User: How can a nanobody grip a surface of helices and loops where exposed hydrocarbon lies among charged side chains and polar backbone? The target is an acylphosphatase-like domain-containing protein from a marine metagenome.

Target: MSKITRFVVKGHVQGVGFRWATREQALQRGLCGWVQNCSDGSVEVLAKGAENTLSSFKTWLWQGPSGSRVSEIHVTLKEEESVADTFYIR

Starting nanobody: QVQLQESGGGLVQSGGSLRLSCAASRNISSLVLVGWYRQAPGNQRELVASITRFGETDYVDSVKGRFTISRDIAENTVYLQMNSLNPEDTAVYYCKGREPIRGILYGYWGKGTQVTVSS

Structure prediction before any mutation:
Amino acid sequence: MSKITRFVVKGHVQGVGFRWATREQALQRGLCGWVQNCSDGSVEVLAKGAENTLSSFKTWLWQGPSGSRVSEIHVTLKEEESVADTFYIR
Amino acid sequence: QVQLQESGGGLVQSGGSLRLSCAASRNISSLVLVGWYRQAPGNQRELVASITRFGETDYVDSVKGRFTISRDIAENTVYLQMNSLNPEDTAVYYCKGREPIRGILYGYWGKGTQVTVSS
């Protein structure tokens, strides 16, 4: 039922409030995990939750906050990973 | 804190139906996620069905097509309609609500309601 999924979001996605918006969207869906900026300009997200909720979350990631422009999202299913019982920015 | 109270459990014959209710002490719209869990003797508590504040639902495979989770904002209640019950559905059923407050995702459990399905 619960799945753990890693998203690497590429595009104009740093310096536009992406991490903050992602955390809010995840919390409003009850998802656990984290979001971070990467040195290559991408945003990396790890999210744990129900499959349908992760799907709707991915749809939101494609939109992003105002001012962002998402060009690619690379998705990896994670089988076993320790995930905090909240969603935070790291 | 939100208090959750389950009701609607009982004894039912195989093939029967029950509707469980999870009444919240406050407006359930603050709960971003409500789930029904069950625990049979000797087993761990397992998620059965969940519903988000956006109405997105999820079910474990063993109950798909038989159980329906729903919520009624006006009644401040989340329901689990359980149809085509079989003895393997016998368990204590709990509801759990999740609420984000200042970046912390709090969890609230009800006390549980017994469901017993006889053959």

Expert: It has to cover the hydrocarbon while giving buried polar groups partners to replace water. All structures and binding effects here are computed predictions, not laboratory measurements. Changes are always to the binder, numbered sequentially rather than by an antibody scheme.

User: What does Val32→Ile do in CDR1?

Expert: The predicted effect is strongly negative. Valine rests against target Gln28, whereas the isoleucine variant has no reliable placement. One extra carbon may be more than this spot can hold.

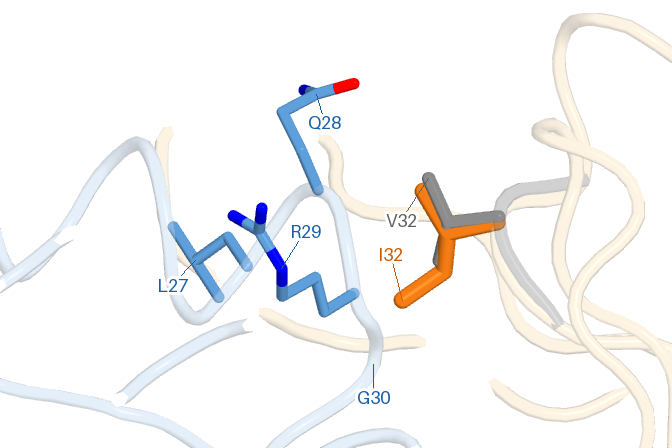
Val32→Ile near target Leu27, Gln28, Arg29 and Gly30, with the old side chain gray, the new orange and the target blue. In every panel, a dashed line is a polar contact in that particular model; the discussion ignores those that don't recur across predictions.

User: And Arg102→Gln + Gly103→Tyr in CDR3?

Expert: The score is essentially unchanged, so the start remains the running best. Position 102 loses a glancing contact with target Arg23. Tyr103 keeps the backbone hydrogen bond to target Thr86 and adds packing against Arg23 and Leu27, while binder Leu105 shifts from Thr86 to Leu27. Gains and losses may cancel.

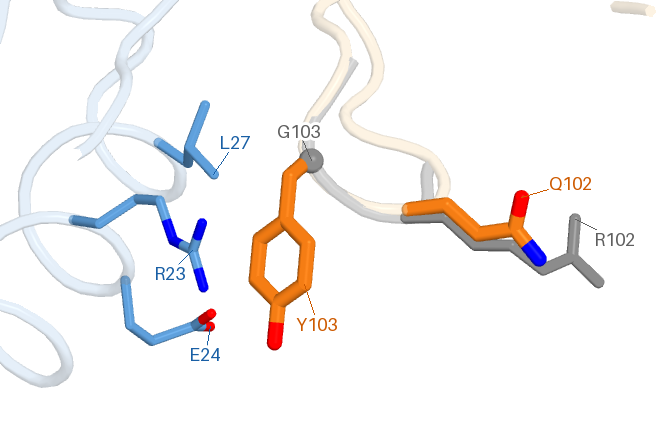
Arg102→Gln + Gly103→Tyr with target Arg23, Glu24 and Leu27.

User: What about Val32→His?

Expert: This is a far poorer predicted binder. Valine's contact with target Gln28 gives way to uncertain docking. Histidine, like isoleucine, is larger, again suggesting limited room.

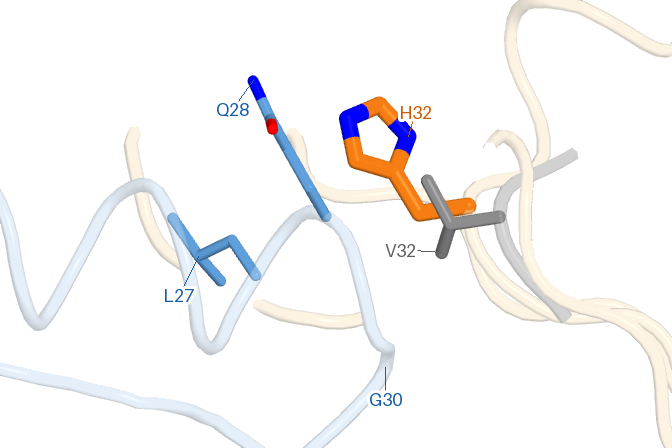
Val32→His with target Leu27, Gln28 and Gly30.

User: How does Phe54→Glu + Pro100→Ala fare?

Expert: It is far inferior by the score. Phe54 in CDR2 covers target Gln28 and Arg29, and Pro100 in CDR3 meets target Leu27. Both changes remove nonpolar surface, which may be why no dependable complex emerges.

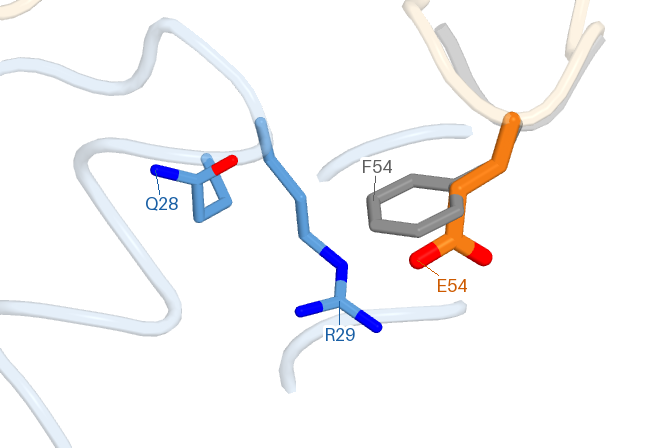
Phe54→Glu, overlaid on the earlier pose, with target Gln28 and Arg29.

User: What happens with Arg98→Lys?

Expert: The predicted effect is negative. Arginine's salt bridge from CDR3 to target Asp85 is replaced by a hydrogen bond to the target's Gly30 backbone. Binder Leu105 also takes over from Pro100 against target Leu27. Charge alone seems insufficient without arginine's reach and forked tip.

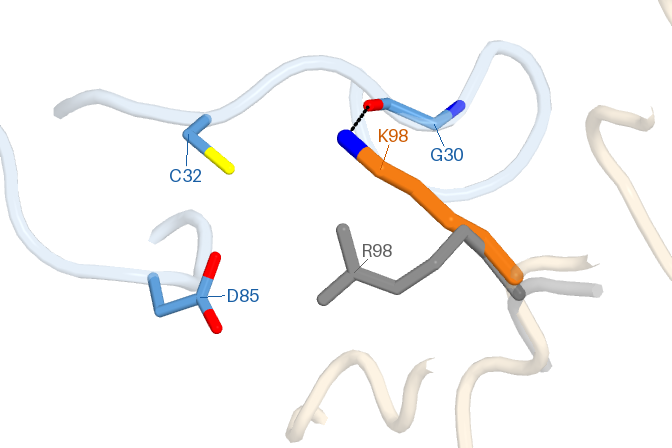
Arg98→Lys with target Gly30, Cys32 and Asp85.

User: And Phe54→Tyr + Gly103→Ser?

Expert: Predicted binding is much poorer. Each change introduces a hydroxyl, one on the ring against target Gln28 and Arg29, the other beside the backbone bond to target Thr86. The variant's placement is too uncertain to show which matters.

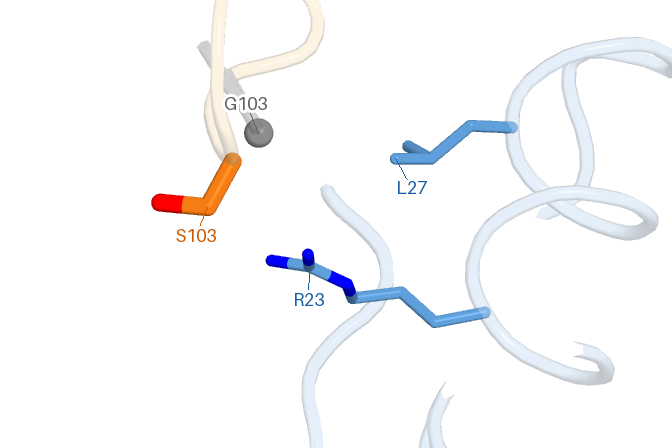
Gly103→Ser with target Arg23 and Leu27.

User: What about Phe54→Pro + Glu56→Asp + Pro100→Val?

Expert: The predicted effect is strongly positive, and this becomes the running best. Asp56 keeps glutamate's hydrogen bond to target Ser56, adding a salt bridge to Arg29 and packing against Thr53. Pro54 retains target Arg29 but gives up Gln28, and Val100 still meets target Leu27.

Elsewhere, binder Val32 gains target Leu27 and binder Thr52 gains target Arg29 and Thr53, while binder Leu105 loosens from target Gly30 and Thr86. Smaller side chains may let CDR2 sit closer, though no single change can take the credit.

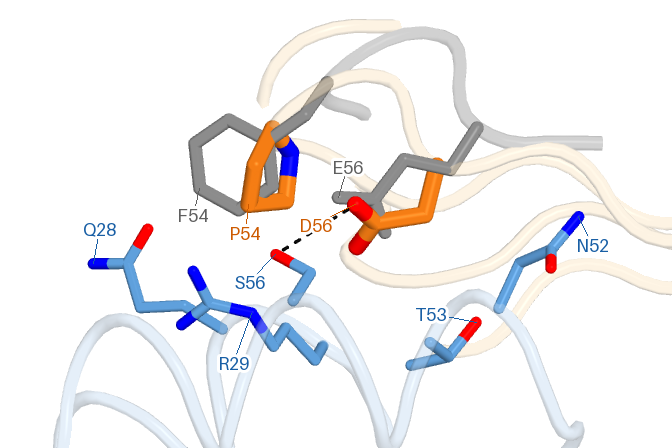
Phe54→Pro + Glu56→Asp with target Gln28, Arg29, Asn52, Thr53 and Ser56.

User: From there, what does Val32→Thr + Ser50→Asn do?

Expert: By the score it is far inferior, with no convincing docking. Threonine has valine's shape but puts a hydroxyl where Val32 meets target Leu27 and Gln28, so polarity may be the problem. Enlarging Ser50, which only brushes target Met1, could also contribute.

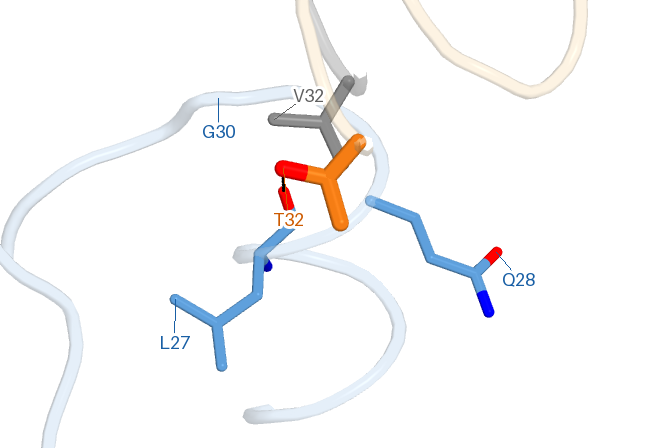
Val32→Thr with target Leu27, Gln28 and Gly30.

User: And Tyr59→Asn + Leu105→Glu?

Expert: It is a much poorer predicted binder and finds no settled position. Tyr59 in CDR2 only grazes target Met1, and Leu105 lies loosely by target Gly30, Cys32, Asp85 and Thr86. Such light contacts explain little, although Asp85 might repel the glutamate.

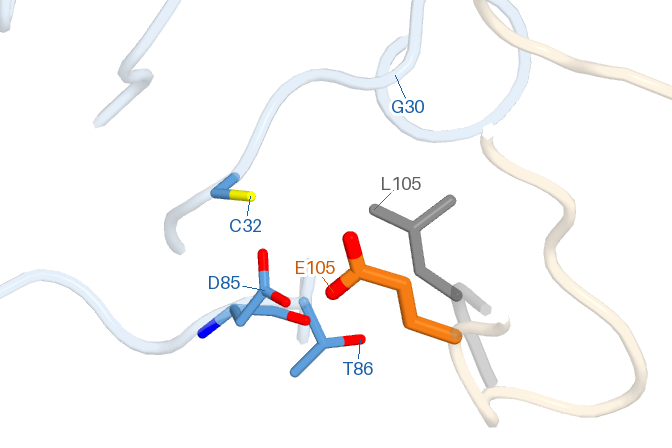
Leu105→Glu, overlaid on the earlier pose, with target Gly30, Cys32, Asp85 and Thr86.

User: How about Glu99→Arg + Ile104→Gln in CDR3?

Expert: This variant is superior by the score, and both changes carry forward. Position 99 has no consistent target contact before or after, and position 104 gains only a faint one with target Thr86. Binder Leu105 regains its packing against target Gly30. The benefit may be indirect, through loop shape or charge.

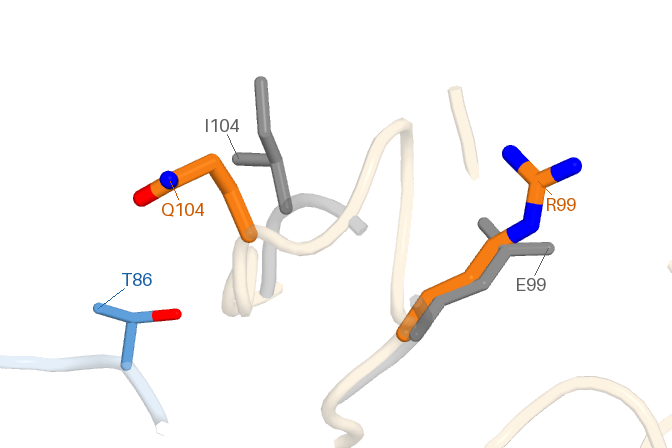
Glu99→Arg + Ile104→Gln with target Thr86.

User: What comes of Leu33→Ser + Asp58→Ser?

Expert: The predicted effect is sharply negative, leaving the complex ill defined. Leu33 in CDR1 only skims target Arg29 and Gly30. Asp58 in CDR2, however, sits against target Ala50 and Asn52 and hydrogen-bonds to the backbone of Glu51, Asn52 and Thr53, plus the Thr53 side chain. This resembles a carboxylate capping the exposed amides at a helix's start, which short, neutral serine probably cannot match here. Either change could contribute.

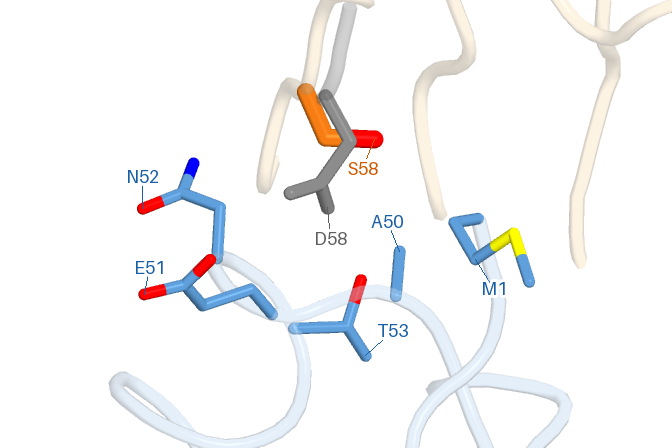
Asp58→Ser with target Met1, Ala50, Glu51, Asn52 and Thr53.

User: And Tyr59→Arg + Val100→Ser?

Expert: The pair is far inferior by the score and cannot be placed reliably. Serine removes the hydrocarbon that Val100 sets against target Leu27, while arginine adds charge where Tyr59 brushes target Met1. Both are plausible costs.

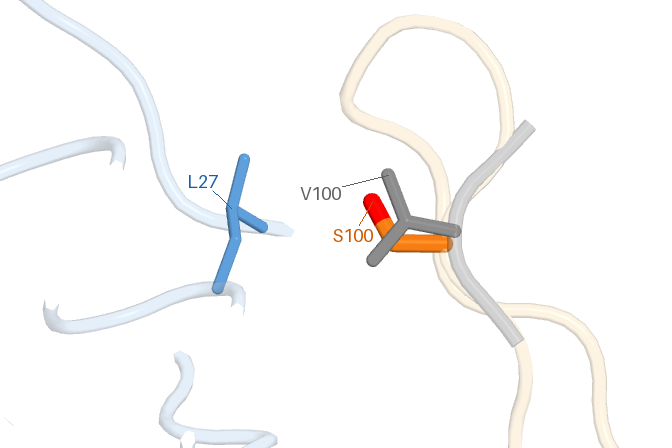
Val100→Ser with target Leu27.

User: What does Thr52→Leu do alone?

Expert: It gives a far poorer predicted binder. Threonine fits against target Arg29 and Thr53, whereas leucine yields no clear arrangement. The larger side chain may wedge CDR2 away from the helices.

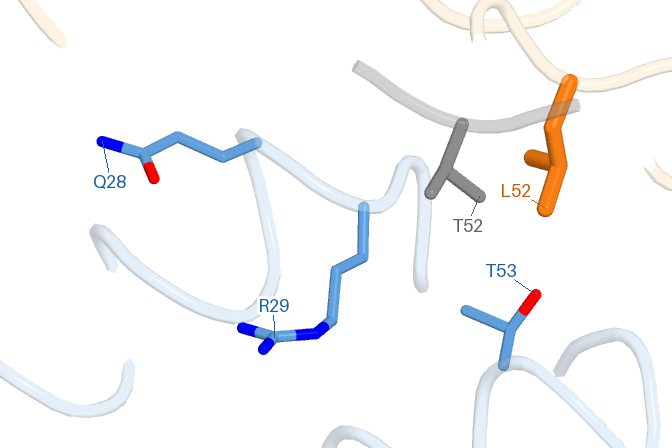
Thr52→Leu with target Gln28, Arg29 and Thr53.

User: How does Thr52→Pro + Asp56→Phe + Leu105→Phe fare?

Expert: Its predicted effect is heavily negative, and docking is uncertain. Phe56 cannot form aspartate's salt bridge to target Arg29. Proline may distort the backbone facing target Arg29 and Thr53, and Phe105 may crowd leucine's place against target Leu27 and Gly30. These causes cannot be separated.

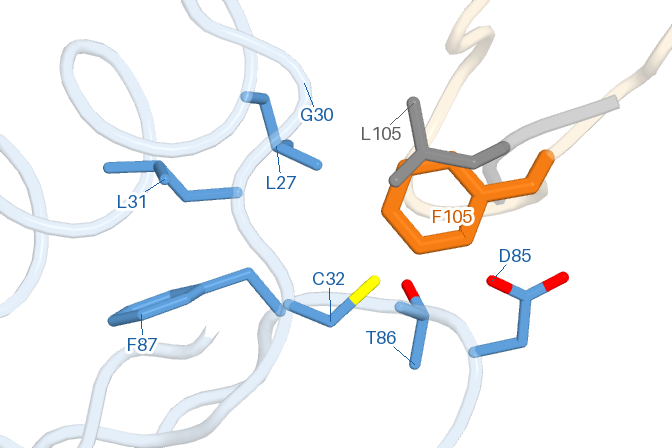
Leu105→Phe, overlaid on the earlier pose, with target Leu27, Gly30, Leu31, Cys32, Asp85, Thr86 and Phe87.

User: What about Gly103→Tyr alone?

Expert: This is a better predicted binder and becomes the running best. The backbone bond to target Thr86 persists, and the ring covers target Arg23 and Leu27, probably burying surface that glycine leaves open. Binder Leu33 also settles against target Gly30. The earlier neutral result may reflect the accompanying Arg102→Gln or the different surrounding sequence.

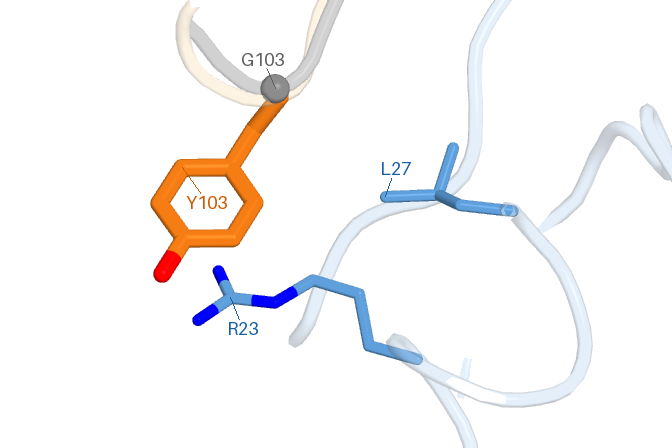
Gly103→Tyr with target Arg23 and Leu27.

User: And Thr52→Ile + Arg53→Gln + Asp56→Leu?

Expert: By the score this is much inferior, with no trustworthy placement. Binder Arg53 only grazes target Gln28, so likelier causes are extra bulk against target Arg29 and Thr53, and the loss of aspartate's bonds to target Arg29 and Ser56.

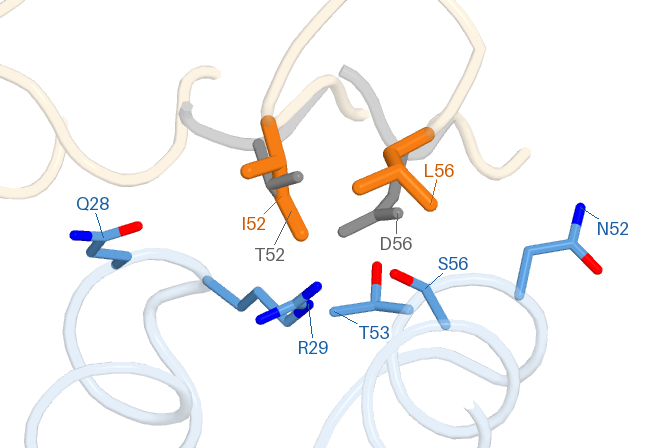
Thr52→Ile + Asp56→Leu, overlaid on the earlier pose, with target Gln28, Arg29, Asn52, Thr53 and Ser56.

User: What happens with Leu33→Ala + Pro54→Phe?

Expert: The predicted effect is strongly negative. Phe54 reaches target Gln28 as well as Arg29, but Ala33 loses leucine's packing against target Gly30 and merely skims Arg29. Binder Val32 also loses target Leu27. The ring's extra contact apparently cannot offset a looser CDR1, which either change might cause.

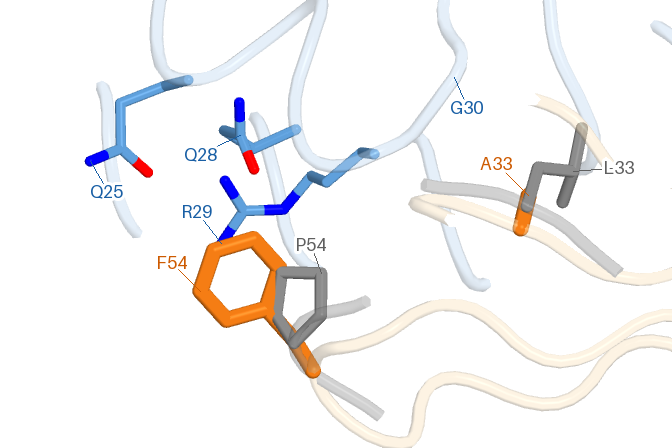
Leu33→Ala + Pro54→Phe with target Gln25, Gln28, Arg29 and Gly30.

User: How about Asp56→Trp?

Expert: Predicted binding is far poorer, with no well-defined complex. A bulky neutral ring cannot replace the salt bridge to target Arg29, and probably fits badly beside target Thr53 and Ser56.

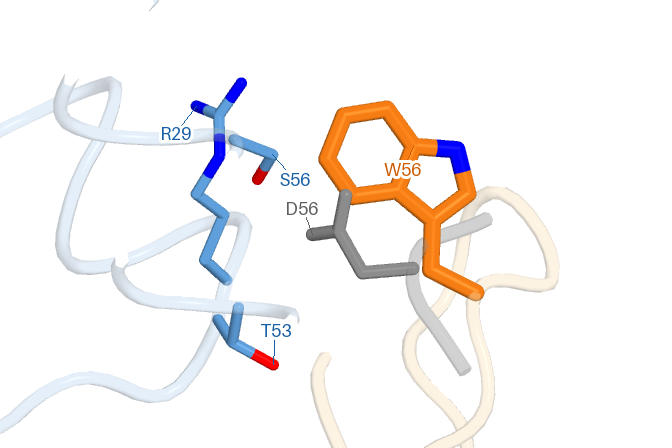
Asp56→Trp with target Arg29, Thr53 and Ser56.

User: And Asp56→Glu?

Expert: It is inferior by the score, so aspartate stays. Glutamate keeps the salt bridge to target Arg29 and the hydrogen bond to Ser56, but leans against those residues instead of Thr53. Its smaller penalty than tryptophan's suggests that charge matters, with the shorter acid fitting better.

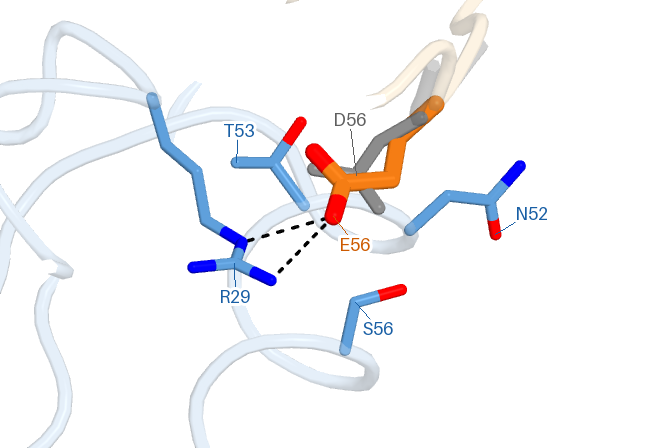
Asp56→Glu with target Arg29, Asn52, Thr53 and Ser56.

User: Which design is best overall?

Expert: It carries Phe54→Pro + Glu56→Asp + Glu99→Arg + Pro100→Val + Gly103→Tyr + Ile104→Gln. It is a far better predicted binder than the start, with a confidently modelled interface.

Its sequence: QVQLQESGGGLVQSGGSLRLSCAASRNISSLVLVGWYRQAPGNQRELVASITRPGDTDYVDSVKGRFTISRDIAENTVYLQMNSLNPEDTAVYYCKGRRVIRYQLYGYWGKGTQVTVSS

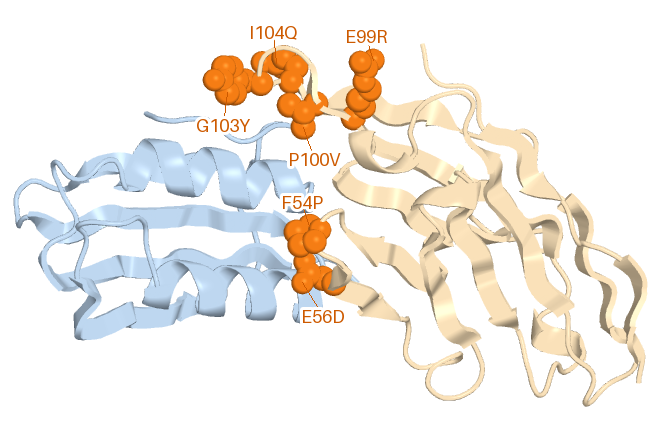
The final complex, with the target pale blue, the binder pale orange and side chains that differ from the start as orange spheres.

User: What does this target want from a binder?

Expert: The predictions favor well-fitted charged anchors: binder Asp56 for target Arg29 and Ser56, binder Asp58 for the target backbone from Glu51 to Thr53, and binder Arg98 for target Asp85. Even substitutes of the same charge fall short at 56 and 98.

Around the target's Leu27 to Gly30 stretch, they favor compact Val32, Thr52, Pro54 and Val100, supported by nonpolar Leu33 and Leu105. Position 103 has room for a tyrosine over target Arg23 and Leu27.

They disfavor extra bulk at binder positions 32 and 52, and large hydrophobic residues at 56. Less certainly, since these changes come only in combinations, they also argue against polar residues at 32 or 100, shrinking 33, removing the acid at 58 or adding one at 105.